Target, the nucleic acid/nucleotide deaminase of a polymorphic system toxin from Stackebrandtia albiflava (possibly one domain of it): MGAALTPDEIADYLALLGTRDTKTRGAWIENGQLVEIISGRHDLAYEQAINYWRVGWQHHYPTVRGWQGDLATHAEVKAAIQMGWEGTSNRHRTMVINHAGGPCGGDLGCQDYLDTFIPPGCSLTVYYPGGYRIFGGRER
Starting design, a 71-residue minibinder: QSEFERRYLKEWKGMSPEQRKEMAEMFFRMFEFIMKVNRKYGLTEEQLRKLFKYMQDYMLEVMKKLLKADQ

Here is the predicted structure of the unmutated complex.
């Protein structure tokens, strides 16, 4: 529930996060420090994101298929799953990603579906070079 | 695509909208329970994987029973 970061503050955190290689990098912002969230497959957050959506949310979206695997590799989705691991003790988290366009766009992207990975009553603020977005958890 | 995903999709196609909703509600309750256990005891990643595997196996068995009961 912090105030929005200024462009200079975002730039400082992005410098600490480092440059993008083949994948978007993301990190929690906590007490002025970054904790990097590893994107990619085969970690617990990846596996949980797949199951969380397939079993928990798929019934609301019967025609949506196939994309959950790609989203589950994204740092934003892994952050949202990790919020579930923390429960209500840390309901409002902030992160930075080094993708200039922000959370992934296009059909079936994080811009439309990140909120389904965030627990109800929680929020995730995602800072990026172009600004920020606040995602609130969708009621089930 | 994992073996769980392939099996889940097969069973899911046979379920009614009401059954799918019931499975989702059960999933969220079990997921929240596992997370409470993790917060209290600080489980390792391997322990969490094992608990989620048990949950996944249980969910698949419930789906199979629901589909057989409709025969």
């Amino acid at each position: 529930m912090g105030a929005a970061l200024t462009p200079d503050e975002i730039a400082d955190y992005l410098a600490l996060l480092g440059t993008r290689d083949t994948k978007t990098r993301g990190a929690w912002i906590e007490n002025g420090q970054l904790v990097e969230i590893i994107s990619g497959r085969h970690d617990l957050a990846y596996e949980q994101a797949i199951n969380y959506w397939r079993v928990g949310w798929q019934h609301h979206y019967p025609t949506v298929r196939g994309w959950q695997g790609d989203l589950a590799t994204h740092a934003e989705v892994k952050a949202a799953i990790q919020m579930g691991w923390e429960g209500t003790s840390n309901r409002h988290r902030t992160m930075v990603i080094n993708h200039a366009g922000g959370p992934c766009g296009g059909d079936l992207g994080c811009q439309d579906y990140l909120d389904t990975f965030i627990p109800p009553g929680c929020s995730l603020t995602v800072y990026y070079p172009g600004g920020y977005r606040i995602f609130g958890g969708r009621e089930r | 695509q994992s073996e769980f995903e392939r099996r889940y999709l097969k069973e899911w196609k046979g379920m009614s909208p009401e059954q799918r909703k019931e499975m989702a509600e059960m999933f969220f309750r079990m997921f929240e329970f596992i997370m409470k256990v993790n917060r209290k005891y600080g489980l390792t990643e391997e322990q969490l994987r094992k608990l989620f595997k048990y949950m996944q196996d249980y969910m698949l068995e419930v789906m199979k029973k629901l589909l057989k009961a409709d025969q």

The target site is built mostly from helices. One stretch runs from L44 through E47, N51, Y52, R54 and V55 to G56, W57, Q58 and H59, and a second includes I81, G84 and W85. Loop residues, among them E86, G87 and R140, complete it. The surface is mixed: aromatic and aliphatic side chains lie beside exposed glycines and several charges.

The binder meets this surface with three helices. Helix 1 places F4, Y8 and L9 near the target's N51, R54 and V55, and W12 against its Q58. Helix 2 crosses the middle, with A24, F27, F28 and F31 around the target's Y52 and G56, E32 paired with R140, and M35 near G84 and W85. Helix 3 brings E45, L48, R49 and F52 to the target's L44, E47 and Q48.

Nothing here was tested at the bench: the structures and the effects of every mutation are computed by a structure prediction model. Each design below is made from the current lead, the best design so far, and replaces it only if it ranks higher.

The first design carries A24L, in the middle of helix 2. It is far inferior to the current lead by the score, and the starting sequence stays in place. In the lead, the binder's A24 lies against the target's G56. With leucine, the model no longer settles on a placement it trusts, so the new contacts cannot be read. A likely reason is size: alanine is small enough to sit close to a glycine, and leucine is much bulkier.

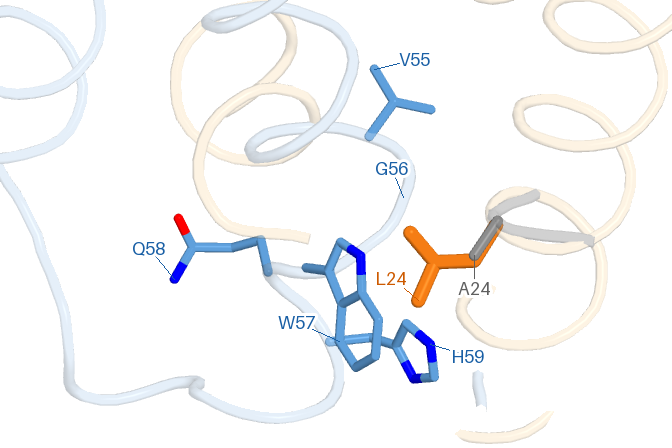
A24L in close-up, laid onto the earlier design's pose, with the old side chain in gray, the new one in orange and the target's V55, G56, W57, Q58 and H59 in blue. Dashes in these pictures mark polar contacts in a single prediction; the text counts only contacts that most of the models share.

The next design has A24T at the same position, a smaller step up in size that also adds a hydroxyl group. By the model it is less likely to bind than the current lead, which is kept. The contact between A24 and the target's G56 is again the one at stake, and again no dependable pose replaces it. Threonine is still larger than alanine, so limited room beside G56 may be the cause here too.

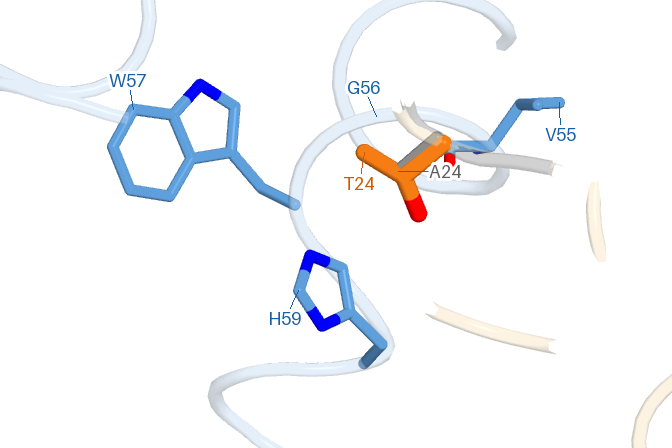
A24T, laid onto the earlier design's pose, with the target's V55, G56, W57 and H59.

F4M changes a residue near the start of helix 1. This design is much less likely to bind, by the model, and the lead does not change. F4 rests on the target's N51 and V55; with methionine, the predicted complex loses its definition. Methionine is also hydrophobic, so greasiness alone does not seem to be enough. The flat aromatic ring may be what matters.

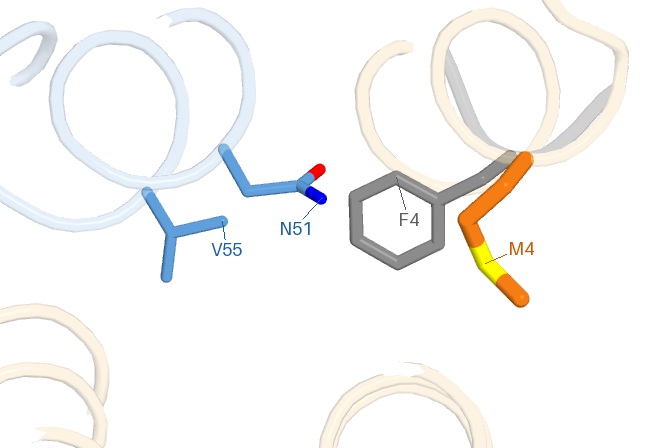
F4M, laid onto the earlier design's pose, beside the target's N51 and V55.

R49K, on helix 3, swaps one positive side chain for another. The score puts it far below the current lead, so R49 remains. That arginine does three things in the lead: it forms a salt bridge with the target's E47, hydrogen-bonds to the backbone of H42 and lies against L44. Lysine keeps the charge, but the model gives no reliable pose for it. Arginine can form more hydrogen bonds than lysine, which may explain why equal charge is a poor substitute.

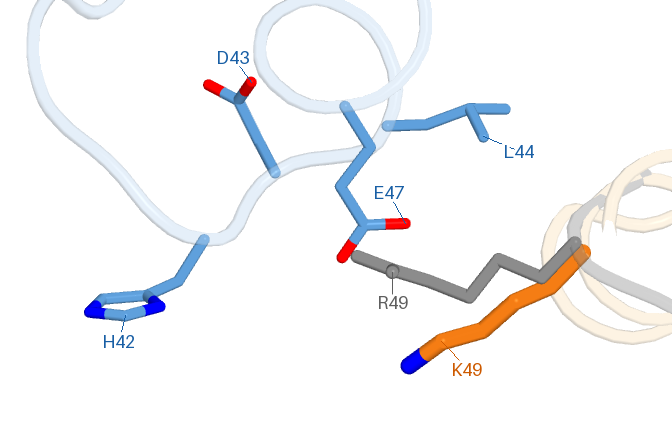
R49K, laid onto the earlier design's pose, with the target's H42, D43, L44 and E47.

M35K falls toward the end of helix 2. The resulting design is far inferior by the score and is not carried forward. M35 sits against the target's G84 and W85, a contact that is mainly nonpolar on the binder's side. Once lysine takes its place, the binder's position becomes uncertain. A probable cost is that of putting a charge where an uncharged, flexible side chain had been in contact.

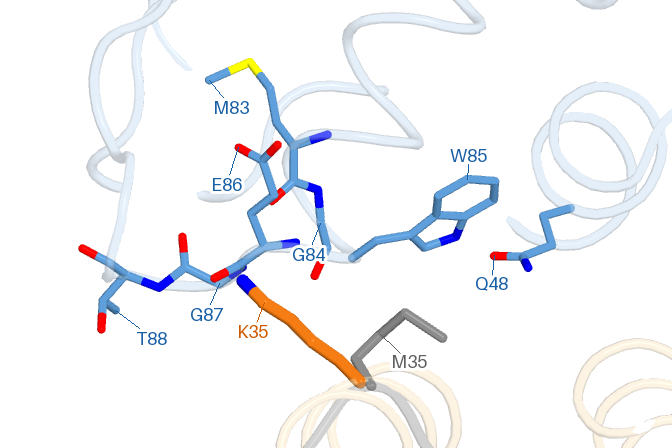
M35K, laid onto the earlier design's pose, with the target's Q48, M83, G84, W85, E86, G87 and T88.

E32K reverses a charge on helix 2. By the model this design is much less likely to bind, and the current lead stands. E32 forms a salt bridge with the target's R140, and the lysine variant has no trustworthy placement. The simplest inference is electrostatic: a positive side chain facing arginine would repel it instead of pairing with it.

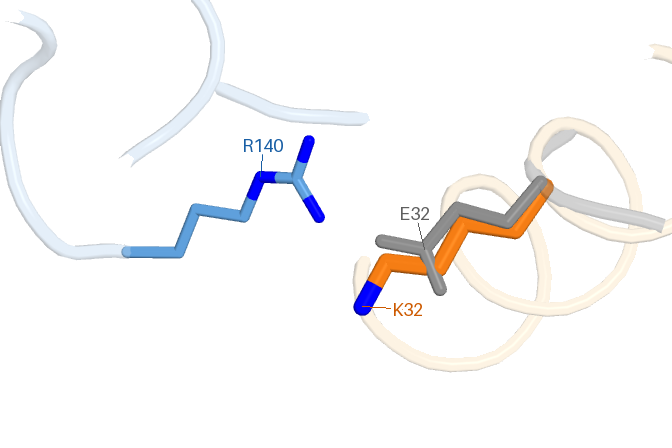
E32K, laid onto the earlier design's pose, opposite the target's R140.

Q1Y + F4S combines two mutations at the binder's first turn. Together they make a design far inferior to the lead by the score, and neither is kept. Q1, in the loop before helix 1, makes only a marginal contact with the target's R54, whereas F4 lies on N51 and V55. Neither new residue can be placed with confidence. Serine is small and polar, so losing the ring of F4 could plausibly contribute, but the pair was modelled together and the share of each mutation is unknown.

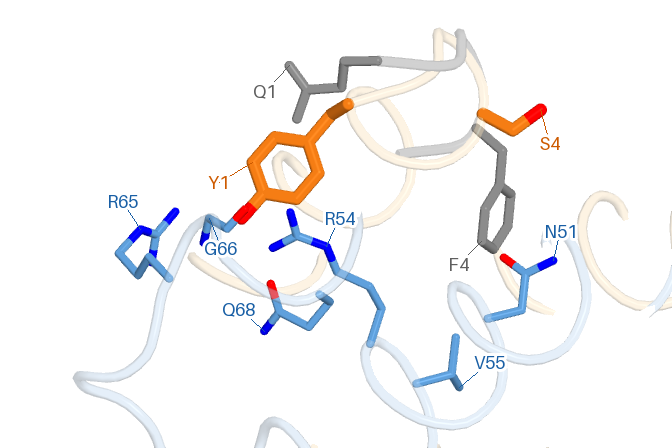
Q1Y and F4S, laid onto the earlier design's pose, with the target's N51, R54, V55, R65, G66 and Q68.

F4I returns to helix 1 with a branched aliphatic side chain. It is less likely to bind than the current lead, by the model, so phenylalanine stays. The contacts of F4 with the target's N51 and V55 have no confident counterpart in the new design. Isoleucine, like methionine, is hydrophobic but has no ring, which fits the idea that this spot favors an aromatic residue.

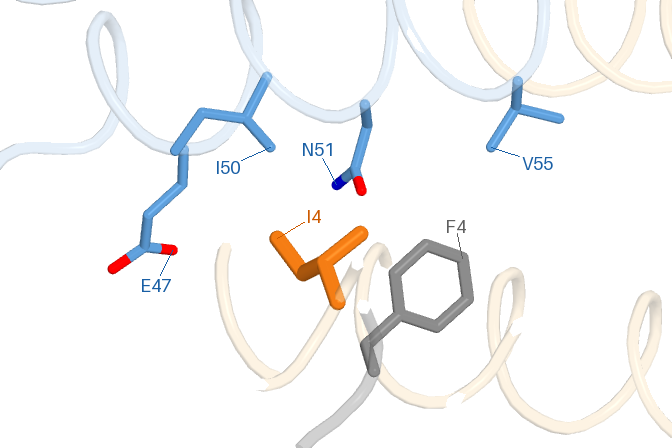
F4I beside the target's E47, I50, N51 and V55.

F27S alters the center of helix 2. The score drops far below that of the lead, and the mutation is dropped. F27 touches four target residues, N51, Y52, V55 and G56, making it one of the broadest contacts in the starting interface. With serine, the model cannot fix the complex with any assurance. A small polar side chain cannot replace the nonpolar surface of phenylalanine, and that loss is the likely reason.

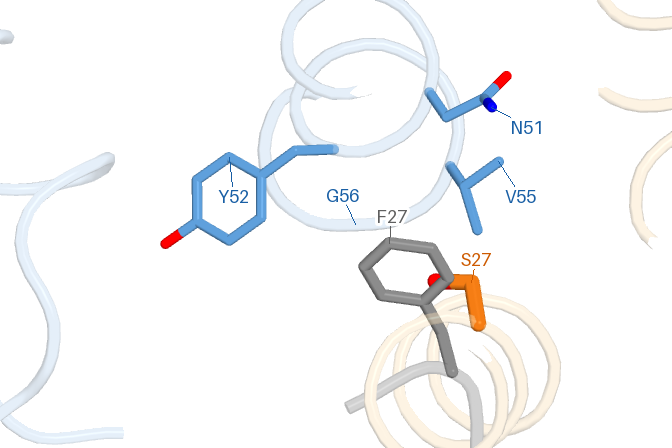
F27S with the target's N51, Y52, V55 and G56.

L48F enlarges a hydrophobic residue on helix 3. The design is inferior by the score, and L48 is retained. In the lead, L48 packs against the target's L44. Here the model does offer a pose, but a different one, in which F48 meets the target's Y127 instead. The bulkier ring may not fit the original arrangement, though the contacts alone do not show whether it causes the shift.

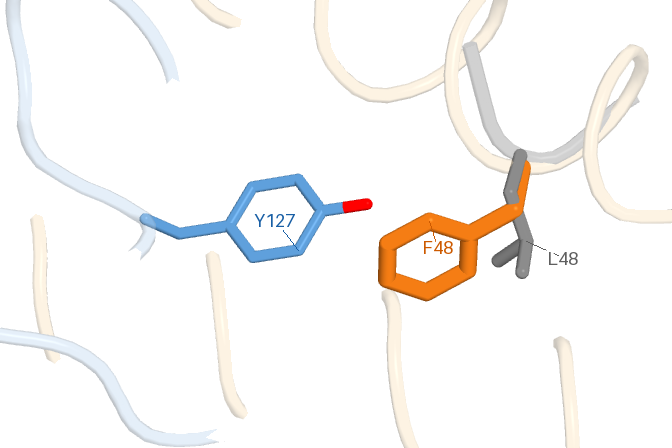
L48F near the target's Y127, with the old binder laid onto the new pose.

F28L affects the neighbor of F27 on helix 2. By the model, this design is much less likely to bind, and the lead is unchanged. F28 is in contact with the target's Y52, G56, W57 and R140, a largely aromatic setting. Leucine leaves the prediction without a firm pose. It is hydrophobic but smaller and not aromatic, so the lost ring is a reasonable explanation.

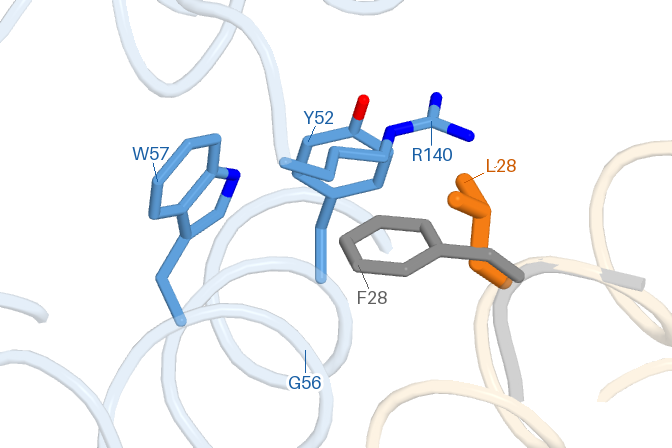
F28L, laid onto the earlier design's pose, with the target's Y52, G56, W57 and R140.

E45L puts a hydrophobic side chain near the start of helix 3. The outcome is inferior by the score, and E45 stays. The glutamate lies against the target's L44, where a leucine might seem the more natural partner. Even so, the model finds no secure placement for the variant. The recorded contact does not explain this result.

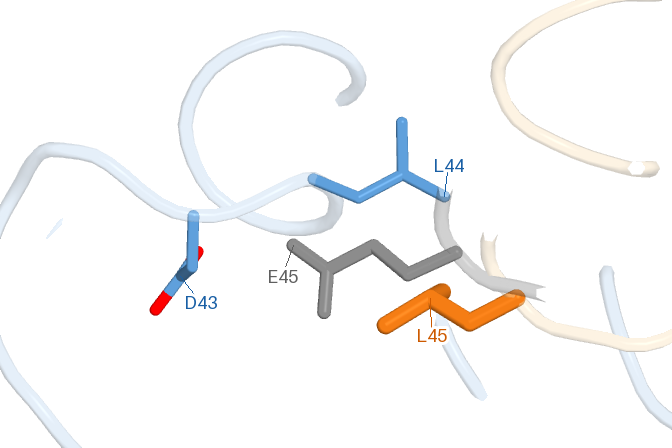
E45L beside the target's D43 and L44.

F28I + L67A pairs a second change at F28 with one far along helix 3. This design is far inferior to the current lead by the score, and both mutations are left behind. F28 has the four contacts already described, while L67 has no lasting contact with the target. Neither replacement comes with a dependable pose. The loss of the aromatic ring at position 28 may again be involved, but L67A could also contribute, for instance through the binder's own fold.

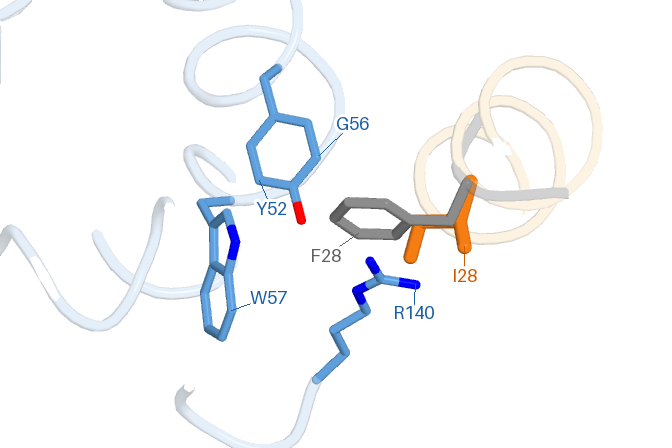
F28I, laid onto the earlier design's pose, with the target's Y52, G56, W57 and R140.

F31Y adds a hydroxyl group to an aromatic residue on helix 2. It is superior by the score and becomes the current lead. Both the old phenylalanine and the new tyrosine rest on the target's Y52, so the listed contact is the same before and after. Tyrosine keeps the ring and adds a polar group, which may suit this mixed surface, but the contacts do not show where the gain comes from.

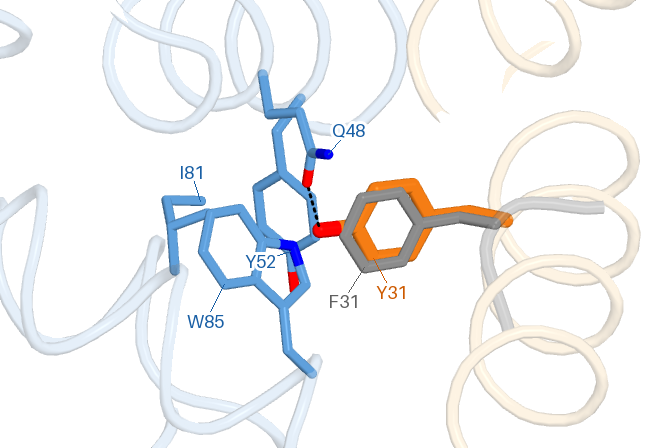
F31Y with the target's Q48, Y52, I81 and W85.

Y31L acts on that same position in the new lead. The design is much less likely to bind, by the model, and Y31 is kept. Tyrosine's contact with the target's Y52 gives way to an unresolved pose. Leucine has neither ring nor hydroxyl. Since phenylalanine had supported a confident interface here, the missing ring is the likelier problem.

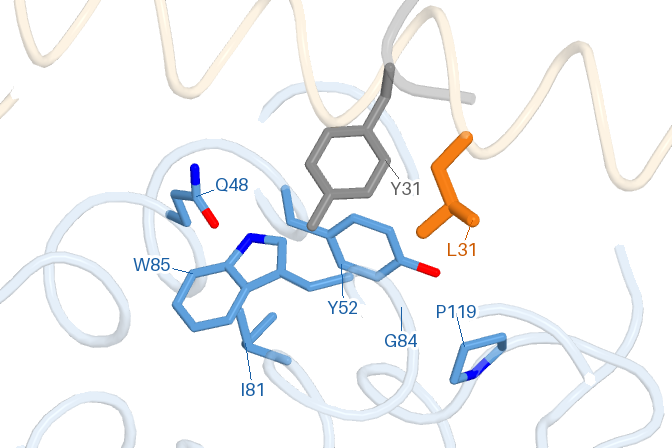
Y31L with the target's Q48, Y52, I81, G84, W85 and P119.

L9F changes helix 1. This design is more likely to bind than the current lead, by the model, and the mutation is carried forward with F31Y. In that lead, L9 has no steady contact with the target; F9 packs against R54 and Q58. Elsewhere, the binder's M59 on helix 3 gains a contact with V55. The larger aromatic side chain probably reaches target surface that leucine leaves uncovered.

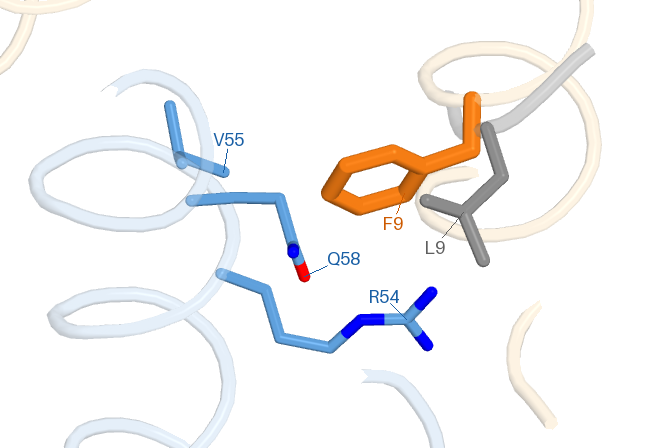
L9F with the target's R54, V55 and Q58.

A24N brings a polar side chain to position 24. It is far inferior by the score, and alanine remains in the lead. A24 now touches both G56 and H59 of the target. Asparagine keeps the contact with H59 and gains a hydrogen bond to the backbone of G56, yet the binder's W12 loses its contacts with Q58 and P62. E5 gains one with R54, and K13 moves out of reach of the like-charged R65. Asparagine is larger than alanine, and a cost in fit could outweigh the new hydrogen bond.

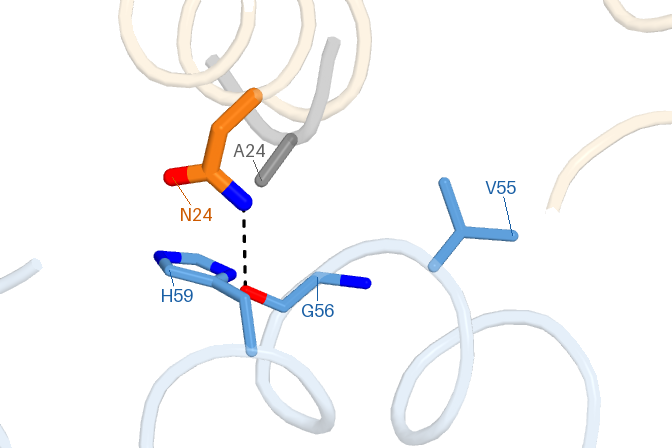
A24N with the target's V55, G56 and H59.

N38S + Y54A joins a change near the end of helix 2 to one on helix 3. The design is superior by the score, and both mutations enter the lead. N38 only grazes the target's W85, whereas S38 packs against it and hydrogen-bonds to its backbone. Y54 has no steady target contact, and neither does A54. Meanwhile, the binder's R39 loses a hydrogen bond to the backbone of G84. The smaller serine may fit W85 more closely, but the two mutations are not separated, so the gain belongs to the pair.

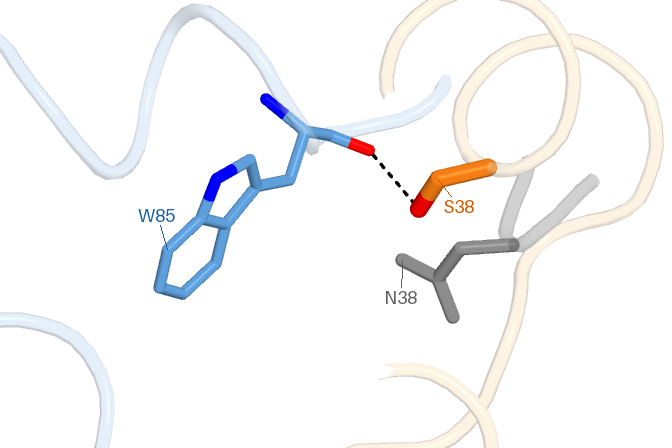
N38S beside the target's W85.

The overall best is this last design, which carries F31Y, L9F, N38S and Y54A and is far superior to the starting design by the score.

Final design: QSEFERRYFKEWKGMSPEQRKEMAEMFFRMYEFIMKVSRKYGLTEEQLRKLFKAMQDYMLEVMKKLLKADQ

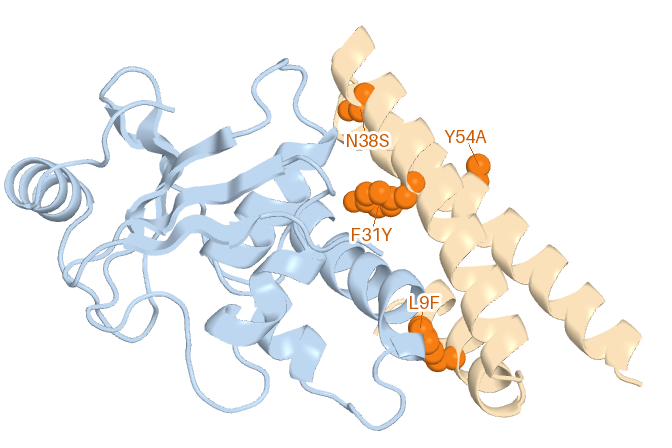
The whole final complex, with the target in pale blue, the binder in pale orange and the side chains that differ from the start as orange spheres.

What the predictions favor at this target is, first, an aromatic core. The binder's F27 and F28 cover the target's Y52, G56 and W57, and F4 covers N51 and V55. Every replacement tried at these three positions lacks a ring and ranks lower, although two of those designs carried a second mutation. Position 31 also favors a ring, with tyrosine ahead of phenylalanine and leucine far behind; in the final model Y31 hydrogen-bonds to W85 as well as packing on Y52. At position 9, phenylalanine is preferred to leucine.

Next to G56 and H59, the predictions favor a small residue: at position 24, alanine outranks leucine, threonine and asparagine, even though asparagine gains a hydrogen bond. Near G84 and W85, uncharged M35 is preferred to lysine, and serine at position 38 looks promising, with the doubt that it was only modelled alongside Y54A.

Charges need the right sign and shape. A negative side chain suits the target's R140, as E32 shows, and arginine is preferred to lysine opposite E47. Around L44, L48 and E45 are best left alone, since the one replacement tried at each ranks lower, for reasons the contacts do not settle. The changes to avoid are therefore ringless substitutes in the aromatic core, added bulk beside G56, a positive charge facing R140 and a lysine at position 35.